# Reading a nanobody's interface with the CBM20 domain of rice DPE2

The surface in question is a patch of beta strands and loops on the CBM20 domain of rice 4-alpha-glucanotransferase DPE2, mixing nonpolar and charged side chains. The binder is a 115-residue nanobody.

Target sequence: KKSLNTVTLVFKLPYYTQWGQSLLIAGSEPALGSWNVKQGLSLSPVHQGNELIWSGRVSVATGFTCQYNYYVVDDNKNVLRSESGEKRKLVLPEGVQDGDVVEIRDWWQ

Starting nanobody: QLQLVESGGGLVQAGGSMRLSCAASRNVNFDGMGWHRQAPGKQRELVAKIAGGIIIYADSVKGRFTISRDNTKNTVYLQMNSLKVEDTAVYYCAAEYDGGRISYWGQGTQVTVSS

All structures and substitution effects here are inferred by computation, not measured. Each variant is compared with the parent sequence, the best design so far. Substitutions are always in the binder, and numbering is sequential along each chain, not by antibody convention.

## R101->N

R101 lies in CDR3 and has no assignable contacts, since the starting design cannot be placed reliably. Does R101->N render the binder less effective?

Prediction: Yes, less effective. The placement remains uncertain, so no contact explains the loss.

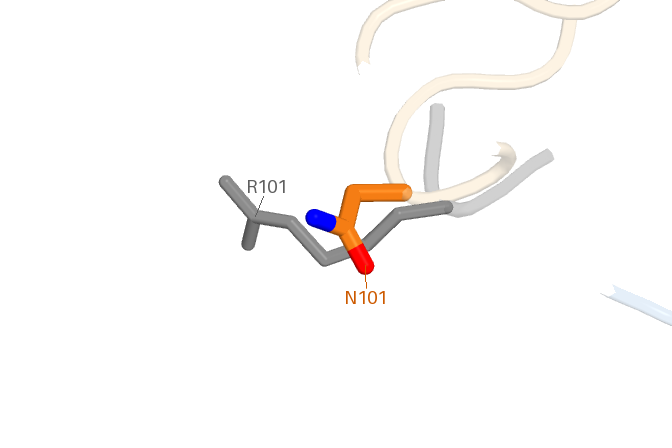
R101->N, with the old binder overlaid on the new pose, the old side chain gray and the new orange; target residues, blue in other close-ups, are too distant to draw. Each close-up shows one of several predicted models, with close polar atoms joined by dashes; the text counts only contacts that most of the models share.

## R101->M

The same arginine, its partners unknown, becomes nonpolar methionine. Can you tell whether this compromises binding?

Prediction: Yes, binding is compromised. Again there is no dependable structure to say why, and R101 stays.

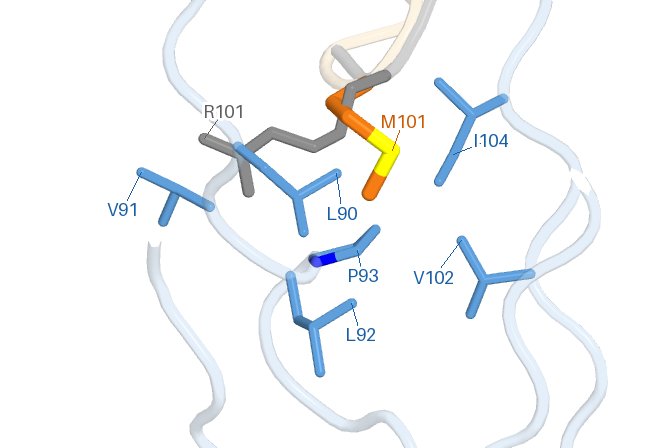
R101->M, old binder overlaid on the new pose, with target L90, P93, V102 and I104.

## G99->K

CDR3's G99, also without known partners, gains a long, positive side chain. Does this variant retain, exceed or fall short of the parent sequence's binding?

Prediction: It falls short, and still has no settled position. The loop may need glycine's flexibility, but that is conjecture.

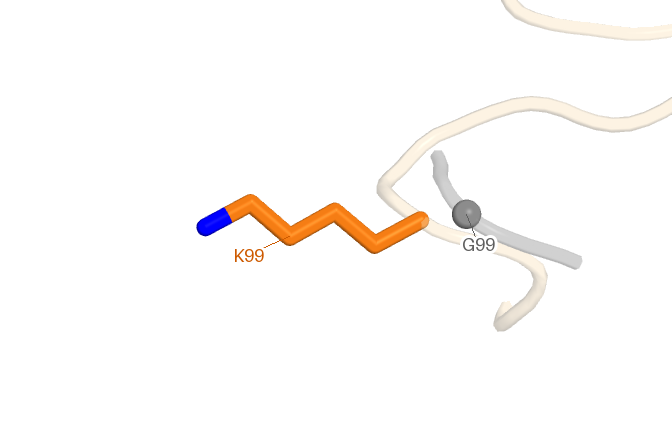
Close-up of G99->K.

## Y104->M

In CDR3, Y104, whose contacts are likewise unresolved, becomes methionine. What affinity change do you expect?

Prediction: A large increase. The binder now docks convincingly, with M104 against target D100 and V102. This spot plausibly prefers a side chain without a polar tip. Y104->M enters the parent sequence.

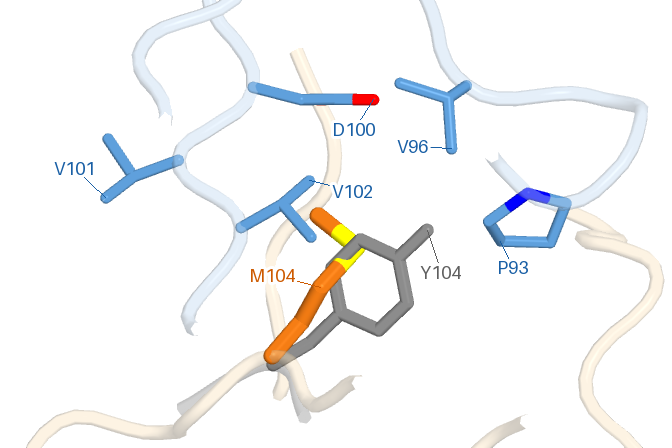
Y104->M with target P93, V96, D100, V101 and V102.

## R101->Y

R101 now forms a salt bridge with target D106 and hydrogen bonds to Y68 and the K89 backbone. It also pairs backbones with target R105, rests on I104 and sits near positively charged R88. How would you characterise binding after R101->Y?

Prediction: Severely impaired. The docking becomes unreliable, perhaps because tyrosine cannot reproduce arginine's polar contacts.

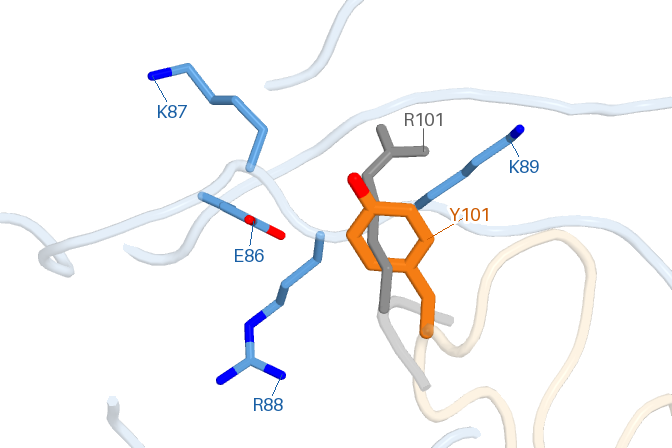
R101->Y, old binder overlaid on the new pose, with target E86, K87, R88 and K89.

## V28->A

V28, in CDR1, rests against target G95. Is V28->A a gain-of-affinity substitution?

Prediction: Yes, affinity improves. A28 only grazes G95, but binder M104 now reaches target V96, and binder R101 is no longer near target R88. The smaller residue may let the binder settle more comfortably. V28->A is carried forward.

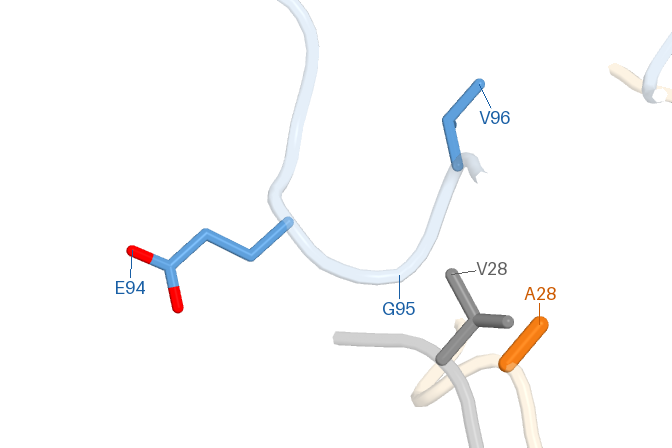
V28->A with target E94, G95 and V96.

## S103->L

CDR3's S103 makes a backbone-to-backbone hydrogen bond with target E103. Does leucine here make the binder less effective?

Prediction: Yes, far less effective. L103 keeps that bond and touches target R105, but the binder shifts. Its Q1 and L2 change partners, and its R26 loses a hydrogen bond to target G95. The added bulk probably disturbs the fit.

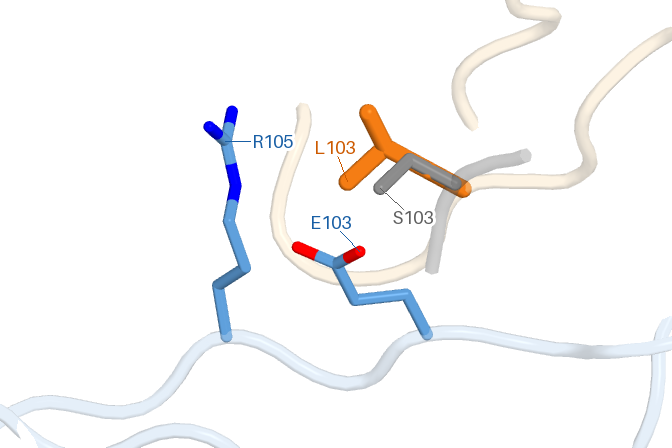
S103->L with target E103 and R105.

## I102->T

I102, in CDR3, nestles against target L90, P93 and V102. Would you say threonine here compromises binding?

Prediction: Yes, severely, and no trustworthy pose remains. A smaller, more polar side chain likely suits this hydrophobic patch poorly.

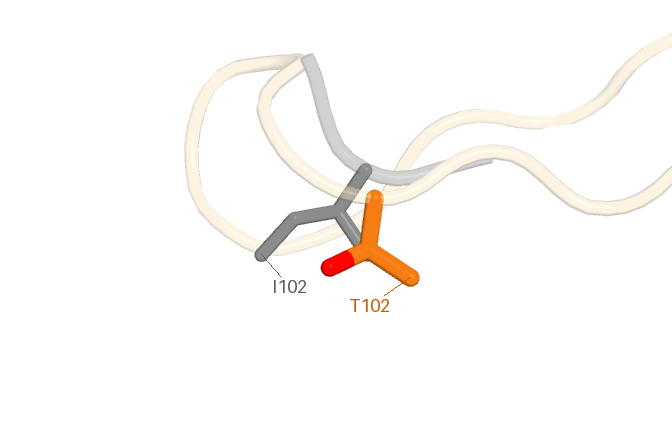
I102->T, with the old binder overlaid on the new pose.

## S103->F

Return to S103, paired through its backbone with target E103. With phenylalanine here, does binding match, exceed or fall short of the parent sequence's?

Prediction: It falls far short, and the binder cannot be placed with confidence. Together with leucine, this suggests that large nonpolar side chains fit badly here.

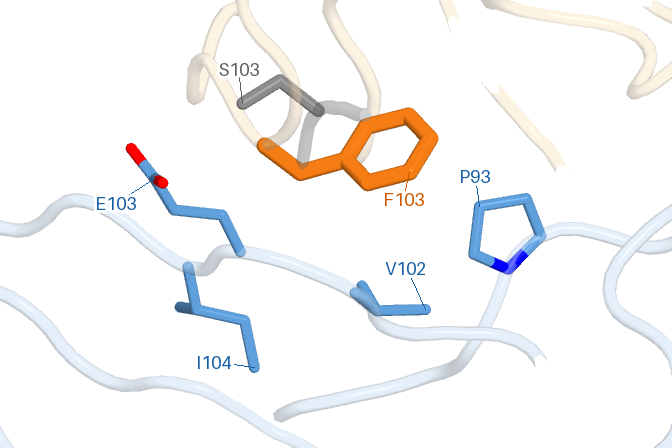
S103->F with target P93, V102, E103 and I104.

## I102->F

I102, touching target L90, P93 and V102, now becomes phenylalanine. What is the expected affinity change?

Prediction: None to speak of. F102 keeps those partners and adds target I104. Elsewhere, gains and losses may cancel: binder R26 gains a hydrogen bond to target Q97, for example, while binder R101 loses its bond to target K89. Nonpolar character seems to matter more than exact shape. The parent sequence keeps I102.

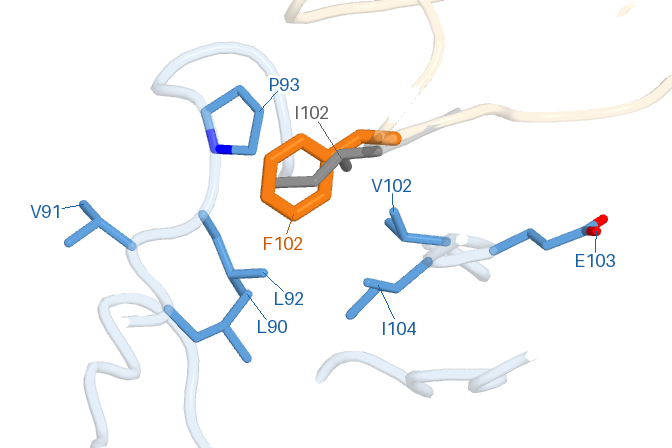
I102->F with target L90, P93, V102 and I104.

## M104->F

M104 lies against target V96, D100 and V102. How would you describe the binding outcome of M104->F?

Prediction: Slightly improved binding. F104 keeps these contacts and adds target V101, while binder A28 settles against target G95. Phenylalanine is tyrosine without the hydroxyl, so the original residue's drawback was probably that group and not its ring. F104 joins the parent sequence.

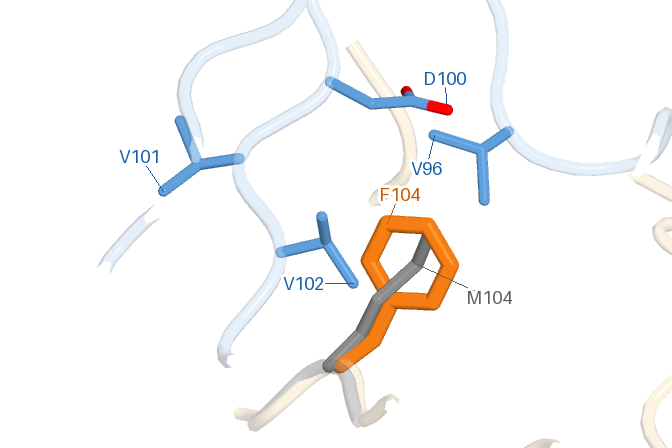
M104->F with target V96, D100, V101 and V102.

## A28->Y

A28 touches only target G95. Is the much larger tyrosine a gain-of-affinity substitution?

Prediction: No, it reduces affinity. Y28 spreads over target P93, G95, V96 and D100 and hydrogen-bonds to D100. Meanwhile binder R26 loses its salt bridge to D100 and its bond to the G95 backbone. The new contacts apparently displace more valuable ones.

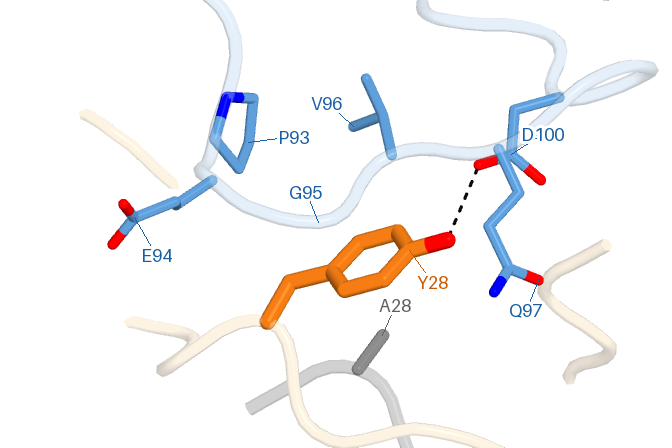
A28->Y with target P93, G95, V96 and D100.

## R26->Q

CDR1's R26 forms a salt bridge with target D100, lies against Q97, and hydrogen-bonds to Q97 and the G95 backbone. Does glutamine here leave the binder less effective?

Prediction: Yes, much less effective, with no dependable docking. Glutamine can form hydrogen bonds, but likely lacks the charge and reach to hold this loop.

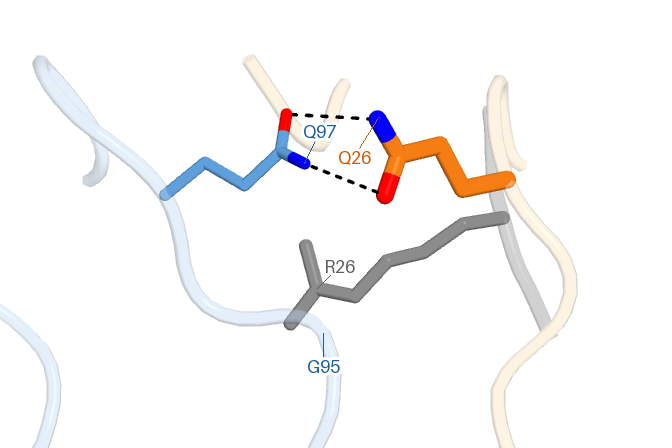
R26->Q, old binder overlaid on the new pose, with target G95 and Q97.

## R101->W

R101 bonds to target Y68 and D106 and to the backbones of K89 and R105. Can you tell whether tryptophan here compromises binding?

Prediction: No, binding is essentially intact. W101 loses the Y68 and K89 bonds but keeps the R105 pairing, hydrogen-bonds to D106 and lies across target L90 and I104. That combination may compensate in a way that asparagine, methionine and tyrosine, tried in earlier parent sequences, cannot. R101 is retained.

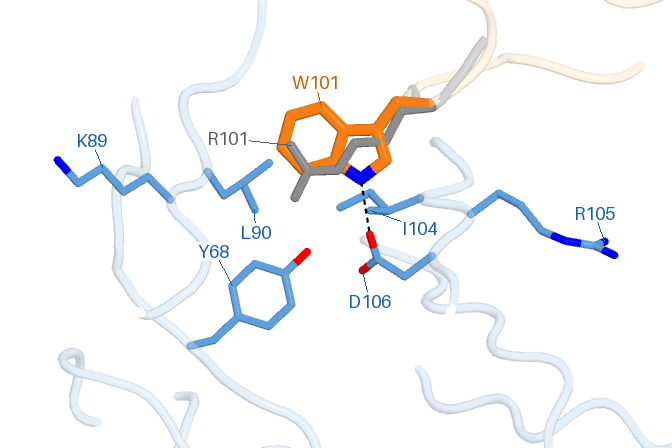
R101->W with target Y68, K89, L90, I104, R105 and D106.

## R26->T

R26, which engages target G95, Q97 and D100, becomes short, branched threonine. Does this variant retain, exceed or fall short of the parent sequence's binding?

Prediction: It falls far short. T26 makes no lasting contact, the binder shifts, and its L2 trades target D100 for G95. Threonine seems too short to anchor the loop.

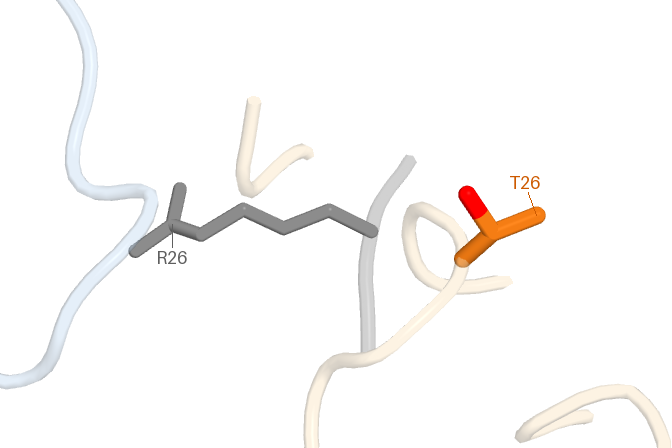
R26->T, with the old binder overlaid on the new pose.

## R26->N

Asparagine now replaces the arginine that links target G95, Q97 and D100. What affinity change should we expect?

Prediction: A large decrease. N26 touches Q97 and hydrogen-bonds to D100, as binder Q3 also reaches D100, but the salt bridge and the G95 bond are gone. As with glutamine and threonine, neutral polarity appears to be no substitute for a long, charged side chain.

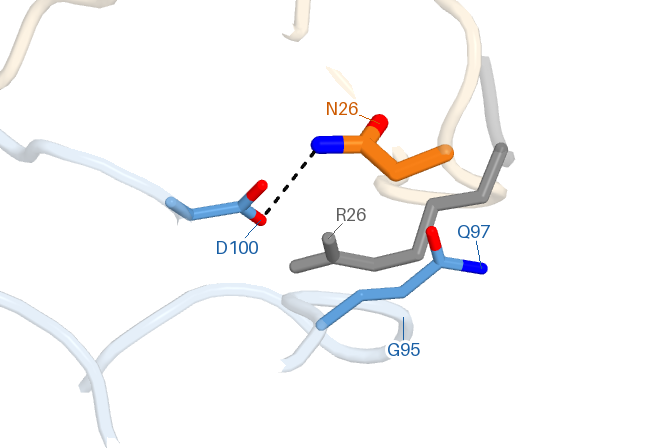
R26->N, old binder overlaid on the new pose, with target G95, Q97 and D100.

## What this target wants from a binder

The best design carries V28->A and Y104->F, the latter by way of methionine. It has a confidently modelled interface and is predicted to bind far better than the start.

Final sequence: QLQLVESGGGLVQAGGSMRLSCAASRNANFDGMGWHRQAPGKQRELVAKIAGGIIIYADSVKGRFTISRDNTKNTVYLQMNSLKVEDTAVYYCAAEYDGGRISFWGQGTQVTVSS

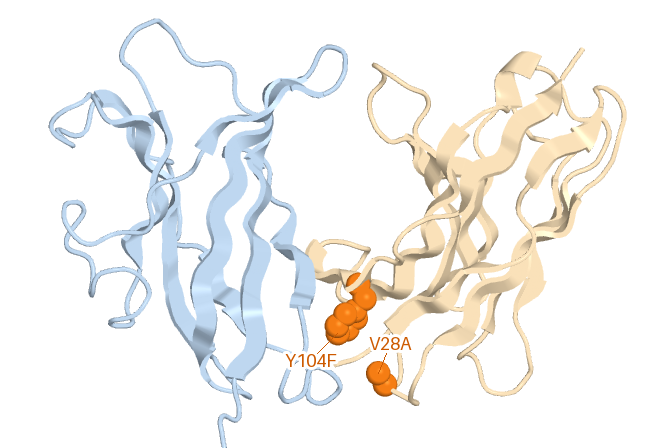
The whole final complex, target pale blue and binder pale orange, with side chains that differ from the start as orange spheres.

The predictions favor a CDR3 that pairs its backbone with target E103 and R105 while covering the nonpolar surface alongside. Binder position 104 does best with phenylalanine, closely followed by methionine, against target V96 and V102. Binder position 102 accepts isoleucine or phenylalanine over target L90 and P93, and the small serine between these positions is best kept.

Around this core, they favor arginine at binder position 26, holding target G95, Q97 and D100, and arginine or tryptophan at binder position 101, reaching target D106. Alanine suits binder position 28.

They disfavor bulk at binder positions 28 and 103, threonine at 102, tyrosine at 101 or 104, and shorter neutral residues at 26. Added contacts are no guarantee of better predicted binding, particularly when they cost binder R26 its hold on the target loop.